Biochemist: The target is the phage gp6-like head-tail connector protein from Xanthobacteraceae.

Target sequence: MLTIVTPADDRNLLSIEQLRVAAGFASSDASHDMDLARIGLGVSDRIARECGIAGDGVRPPTLKRETVEQTFRLSCPVSLLLLARRFVSGVTSVSIDGEAAATSDYELDASAGMLRRLRESRPAMWQPATVVITYAAGFDDVPGDLVLAASVAVQEQWSATQRDPLLKRDRVDGIGEQEFWVGGIGGAVPGAFSSTVQALLEPFRTMWVS

Starting minibinder: SNVEGLSLKEVLRFIASFMREHHDDIEAREIIMKMIVNLLKAQKSDDPQKYKKKIQKLYEELQRLLAAQQ

Backbone model:
Amino acid sequence: MLTIVTPADDRNLLSIEQLRVAAGFASSDASHDMDLARIGLGVSDRIARECGIAGDGVRPPTLKRETVEQTFRLSCPVSLLLLARRFVSGVTSVSIDGEAAATSDYELDASAGMLRRLRESRPAMWQPATVVITYAAGFDDVPGDLVLAASVAVQEQWSATQRDPLLKRDRVDGIGEQEFWVGGIGGAVPGAFSSTVQALLEPFRTMWVS
Amino acid sequence: SNVEGLSLKEVLRFIASFMREHHDDIEAREIIMKMIVNLLKAQKSDDPQKYKKKIQKLYEELQRLLAAQQ
Repeated sequence: MLTIVTPADDRNLLSIEQLRVAAGFASSDASHDMDLARIGLGVSDRIARECGIAGDGVRPPTLKRETVEQTFRLSCPVSLLLLARRFVSGVTSVSIDGEAAATSDYELDASAGMLRRLRESRPAMWQPATVVITYAAGFDDVPGDLVLAASVAVQEQWSATQRDPLLKRDRVDGIGEQEFWVGGIGGAVPGAFSSTVQALLEPFRTMWVS
Repeated sequence: SNVEGLSLKEVLRFIASFMREHHDDIEAREIIMKMIVNLLKAQKSDDPQKYKKKIQKLYEELQRLLAAQQ
């Protein structure tokens, strides 16, 4: 079970200056900021879903920094606990049946997204218990490849809304309408990001989900 | 590198490589984003070489910026 303890301050992957430039405006041109922020937020939330970022069923999942709590109810010994969120930067605390574990009693494998149990500095098993892990996941400083992916997606969405706003809405009149813009510019499948954006997102997708 | 001789897919990979290496550099990121805007225009244009020439000039500007920062 995953719970958001501290939500991201801003789920937008791009600053307002980056949004302006992505849409083709000068970085100082504030005249479209409200529309750009809305588009950027929608793109950012959709990127997080495309990357398989786990949610709590209430808030939109995000690649931006959040503190989360994950509960494991173990009925048998296990060697590793798989964290639901990717891009984990640190573990804030671990509790075992309501008692805090010392930081020397566990080890984060950040690249694998796993928490190992330690006993006297050696690998051990997580015994049957309720284990609650509080950890930070996501980015404060968004990686350049992800900035690029978001920028391309925003430019494509912005261009589409300026050219034909009525055709750019995700509205289907049933079978008879030729929906040119459903889901994105250049996408072969309605609702999909363009092949350009999909290629840029590949390093951020979950490895065990295609 | 000569941007004008690259396919648009190759130009995308070229630009992405600079974003990976210079993501912490705000001035570099602005030039790289201008290169992206021109790539997107090239993808929609019946004269993509016009925009590849602009990308080439932006790449030269980026190289001058990076050299000056060392």

Structural biologist: All structures and outcomes here are computed, not measured by experiment.

Biochemist: What is the verdict on R to K at binder position 20?

Structural biologist: Detrimental, by prediction. R20, in the first helix, rests against the target's D145 and forms a salt bridge with it. With lysine, the binder cannot be placed reliably. The charge is unchanged, so arginine's reach or its broad guanidinium group probably matters.

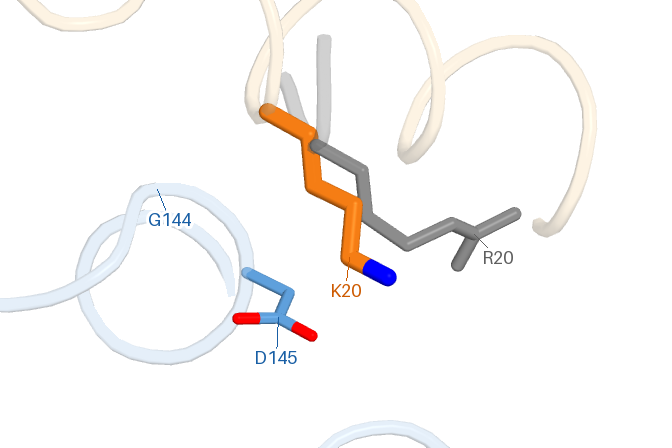
R to K at binder position 20, with the old side chain gray, the new one orange, and target G144 and D145 blue. Dashes in these pictures mark polar contacts in a single prediction; the text goes by what most predictions agree on, which may be fewer bonds.

Biochemist: Suppose I claim that E to V at position 30 beats the baseline, our best design so far. Do you agree?

Structural biologist: I disagree; it is predicted to bind worse. E30, in the second helix, only grazes the target's S27, yet valine leaves the binding mode uncertain. That light contact explains little, though valine's low helix propensity may contribute.

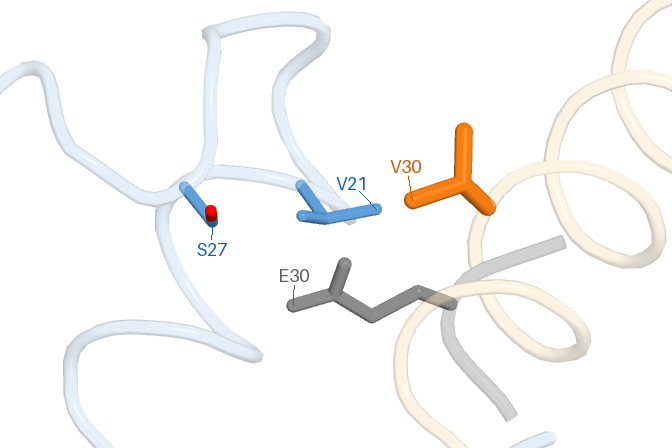
E to V at binder position 30, with target V21 and S27.

Biochemist: Would A to Y at position 16 change binding?

Structural biologist: Yes, it is expected to be far weaker. A16, in the first helix, lightly touches target D145, L148 and L200. No dependable complex emerges with tyrosine, which suggests there is room for a methyl group but not a ring.

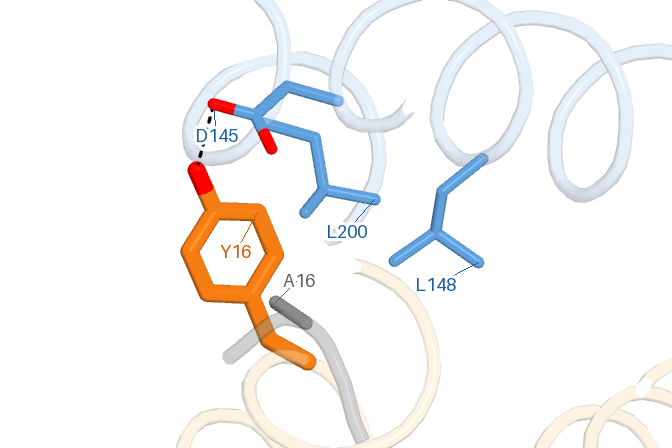
A to Y at binder position 16, with target D145, L148 and L200.

Biochemist: Would M to Q at position 19 be worth keeping?

Structural biologist: Not especially; predicted binding barely changes, so methionine stays. Glutamine lies against the target's L148 as methionine does, although the binder's H23 loses its packing against target G144. A long, flexible side chain seems adequate at this first-helix site, even with a polar tip.

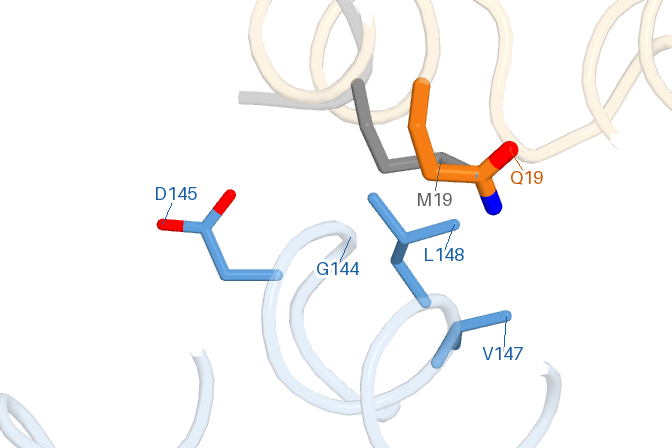
M to Q at binder position 19, with target G144, D145, V147 and L148.

Biochemist: Your verdict on M to Q at position 33?

Structural biologist: Strongly detrimental in the prediction. M33 reaches from the second helix to target V21, A22 and S151, and glutamine gives no trustworthy arrangement. This largely nonpolar patch probably offers an amide little in return for shedding its water.

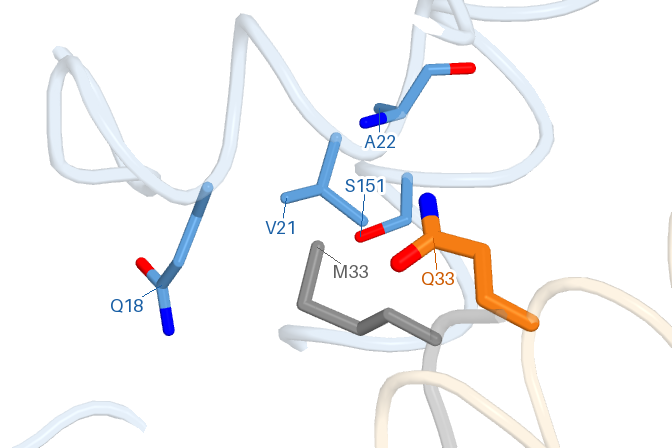
M to Q at binder position 33, with target Q18, V21, A22 and S151.

Biochemist: M to V at position 19 makes a better binder than the baseline. Agree or disagree?

Structural biologist: Disagree; modelled binding is worse. Methionine leans on the target's L148, while the valine candidate has no clear placement. Since glutamine is tolerated here, I infer that valine is too short, or branches too near the backbone.

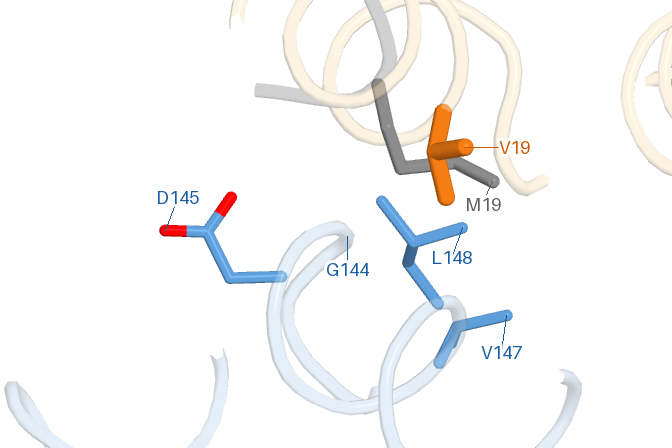
M to V at binder position 19, with target G144, D145, V147 and L148.

Biochemist: Would the binder hold on any differently with L to Q at position 12?

Structural biologist: Yes, far more weakly, the prediction says. L12, in the first helix, sits against target T196 and L200. With glutamine the docking becomes unreliable, plausibly because a polar group replaces hydrophobic packing.

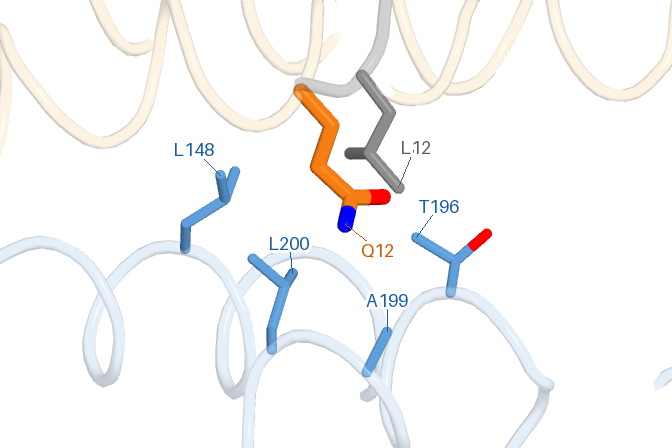
L to Q at binder position 12, with target L148, T196, A199 and L200.

Biochemist: If K to W at position 34 were adopted, would it earn its place?

Structural biologist: No, computed binding declines. K34, in the second helix, has no consistent contact with the target, and the tryptophan candidate has no well-defined complex. The contacts don't explain this loss.

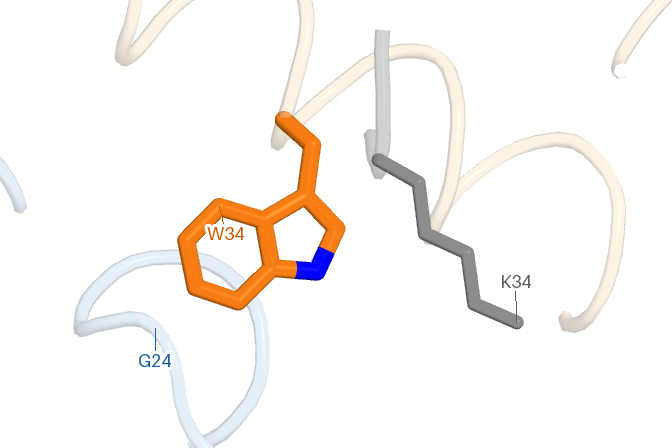
K to W at binder position 34, with target G24.

Biochemist: How do you judge D to K at position 24?

Structural biologist: Beneficial, as modelled. D24, in the loop between the binder's first two helices, puts a negative charge near the target's D141. Lysine turns that likely repulsion into a salt bridge, and the binder's E30 also gains a hydrogen bond to target S27. This candidate becomes the baseline.

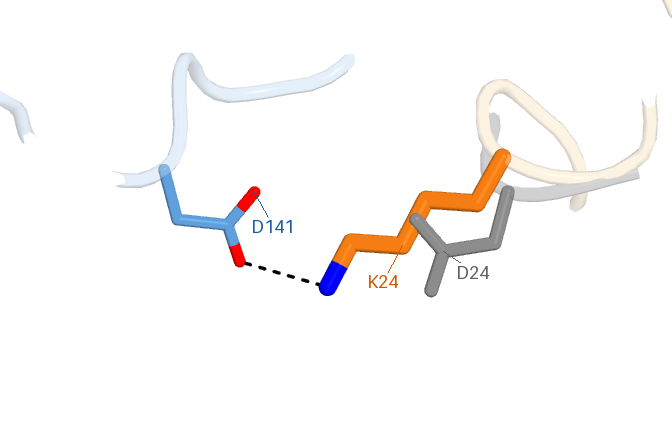
D to K at binder position 24, with target D141 and the old binder laid onto the new pose.

Biochemist: Say I claim that E to F at position 30 improves on that baseline.

Structural biologist: I disagree; predicted binding is far worse. In this baseline E30 lies against target V21 and hydrogen-bonds to target S27, including its backbone. Phenylalanine cannot make those bonds, and its placement is unresolved. With valine also losing, the site appears to prefer a polar side chain.

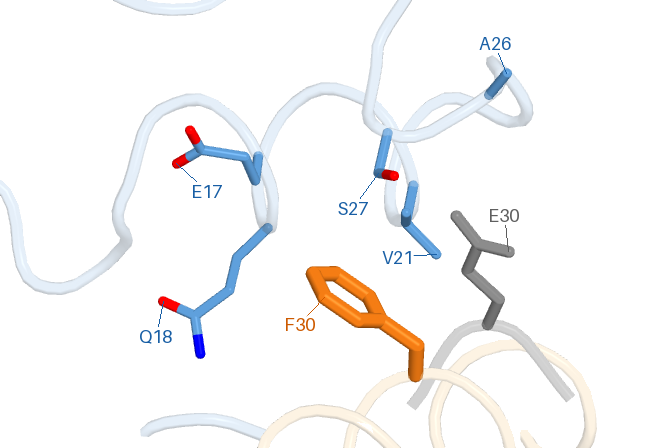
E to F at binder position 30, with target E17, Q18, V21, A26 and S27.

Biochemist: Does L to Y at position 40 make any difference to binding?

Structural biologist: Yes, it is computed to be much weaker. L40, in the second helix, meets the target's V152, whereas tyrosine yields no convincing complex. Its long, rigid ring may not fit where leucine does.

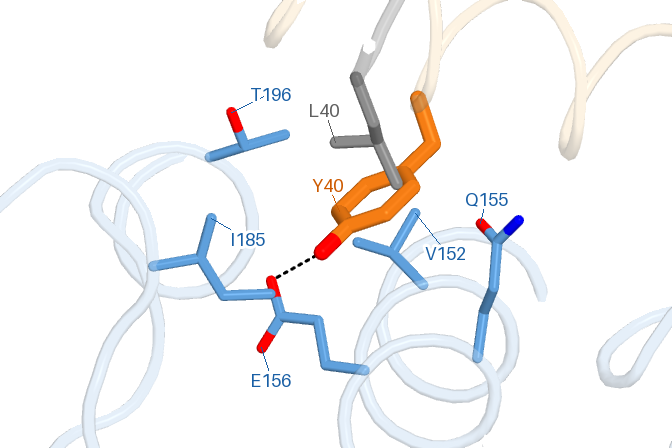
L to Y at binder position 40, with target V152, Q155, E156, I185 and T196.

Biochemist: Is L to P at position 40 worth adopting?

Structural biologist: No, expected binding falls steeply. Leucine's packing against target V152 gives way to an uncertain pose. Proline lacks the backbone NH that a helix relies on, so it probably distorts the helix as well as removing leucine's bulk.

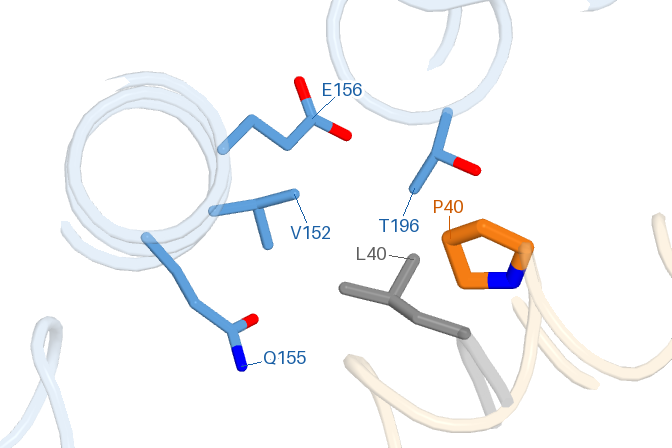
L to P at binder position 40, with target V152, Q155, E156 and T196.

Biochemist: And the verdict on L to V at position 40?

Structural biologist: Detrimental in the prediction, though less so than tyrosine or proline. Valine loses the packing against target V152 and only brushes target T196. Being hydrophobic seems insufficient without leucine's reach and shape.

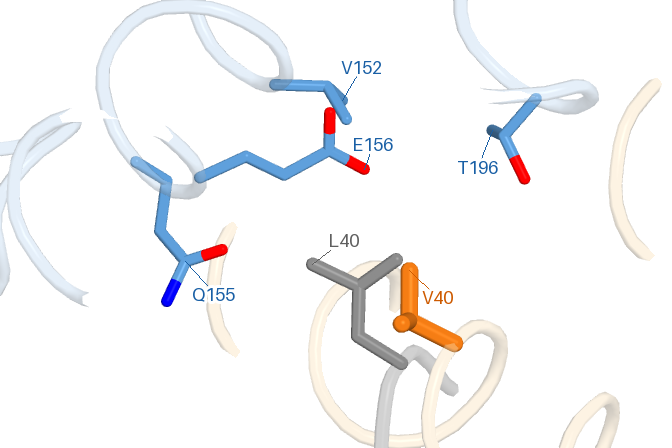
L to V at binder position 40, with target V152, Q155, E156 and T196.

Biochemist: H to S at position 23 outperforms the baseline. Would you agree?

Structural biologist: No, it is modelled to bind worse. H23, in the binder's loop, nestles against target G144 and V147, while serine merely skims target Q18 and G144. The ring likely fills space that serine leaves empty.

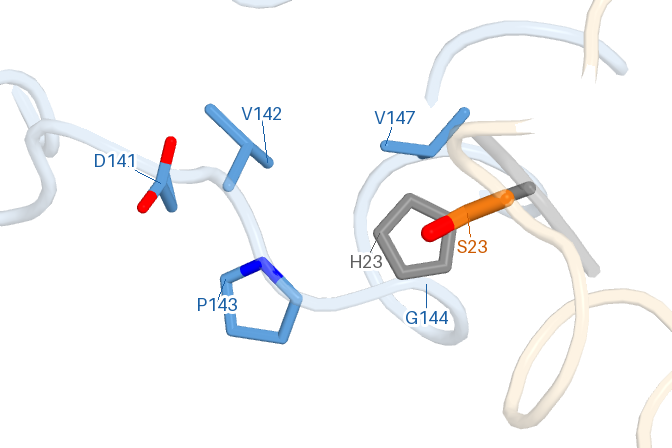
H to S at binder position 23, with target D141, V142, P143, G144 and V147.

Biochemist: Would M to H at position 33 alter binding?

Structural biologist: Yes, it is predicted to weaken greatly. Methionine fits against target V21, A22 and S151, but histidine leaves no credible binding mode. Together with the glutamine result, that points to a need for a flexible, nonpolar chain.

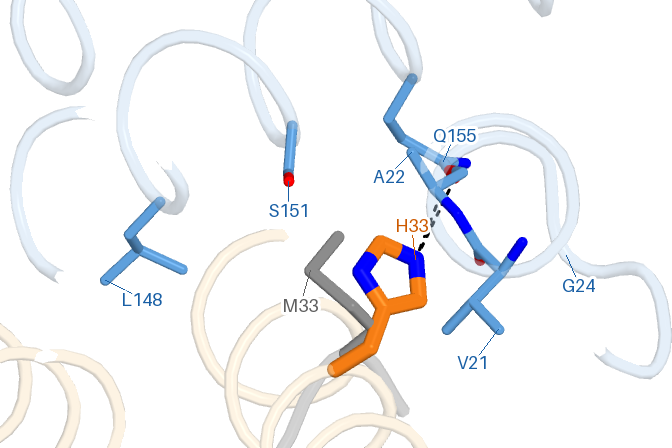
M to H at binder position 33, with target V21, A22, G24, L148, S151 and Q155.

Biochemist: Would I to A at position 36 be an edit to keep?

Structural biologist: Yes, predicted binding improves, and A36 joins K24 in the baseline. I36, in the second helix, presses against target L148 and V152, which alanine scarcely reaches. Less contact does not itself explain a gain. Perhaps isoleucine crowds the interface, or alanine steadies the helix.

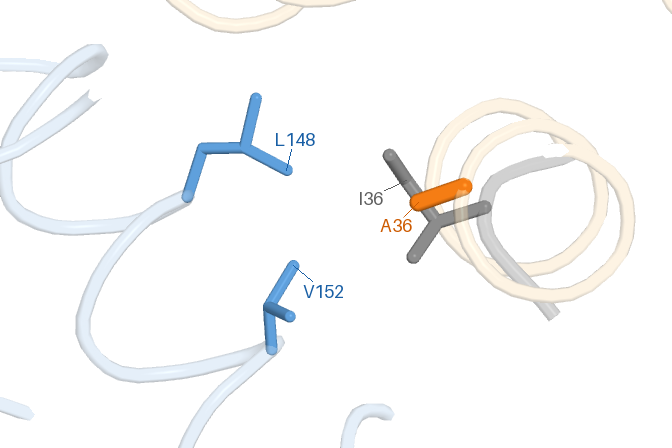
I to A at binder position 36, with target L148 and V152.

Biochemist: What is your verdict on R to Y at position 29?

Structural biologist: Strongly beneficial, by prediction, so it is carried forward. R29, in the second helix, packs only against target Q18. Tyrosine packs against target Q18, V21 and S151, and hydrogen-bonds to S151 and the backbone of Q18. A ring with a hydroxyl seems well matched to this partly nonpolar, partly polar surface.

Elsewhere, binder I15 gains packing against target L148, and binder M19 against target V147. The backbone of binder H23 gains a hydrogen bond to target Q18, while H23 loses its packing against target G144.

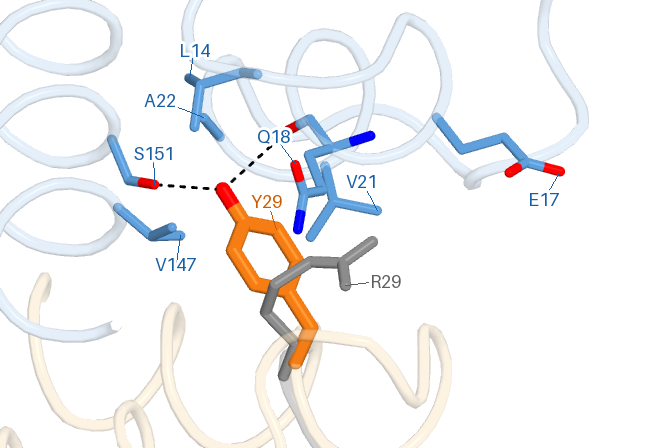
R to Y at binder position 29, with target L14, E17, Q18, V21, A22, V147 and S151.

Biochemist: Which design ranks highest overall?

Structural biologist: The one combining D to K at position 24, I to A at position 36 and R to Y at position 29. It is predicted to bind far better than the start, with a confidently modelled interface.

Its sequence: SNVEGLSLKEVLRFIASFMREHHKDIEAYEIIMKMAVNLLKAQKSDDPQKYKKKIQKLYEELQRLLAAQQ

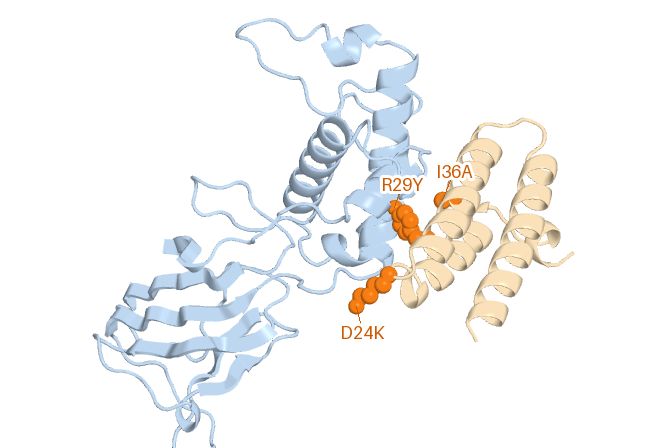
The whole final complex, with the target pale blue, the binder pale orange and the side chains that differ from the start as orange spheres.

Biochemist: So what does this target want from a binder?

Structural biologist: The predictions favor well-fitted hydrophobic side chains against the target's helices: leucine at binder position 12 on target T196 and L200, methionine at 33 on target V21, A22 and S151, and leucine at 40 on target V152 and T196. Position 19 suits a long, unbranched chain beside target L148, and tyrosine at 29 links target Q18 and S151 through packing and hydrogen bonds.

Around that core, they favor positive charges facing the target's aspartates, with arginine at 20 for D145 and lysine at 24 for D141. They also favor keeping the binder's H23, E30 and K34, with small alanines at 16 and 36.

They disfavor a negative charge at binder position 24, polar replacements at 12 or 33, hydrophobic ones at 30, short side chains at 19, 23 or 40, bulky aromatics at 16, 34 or 40, and proline within the helix at 40.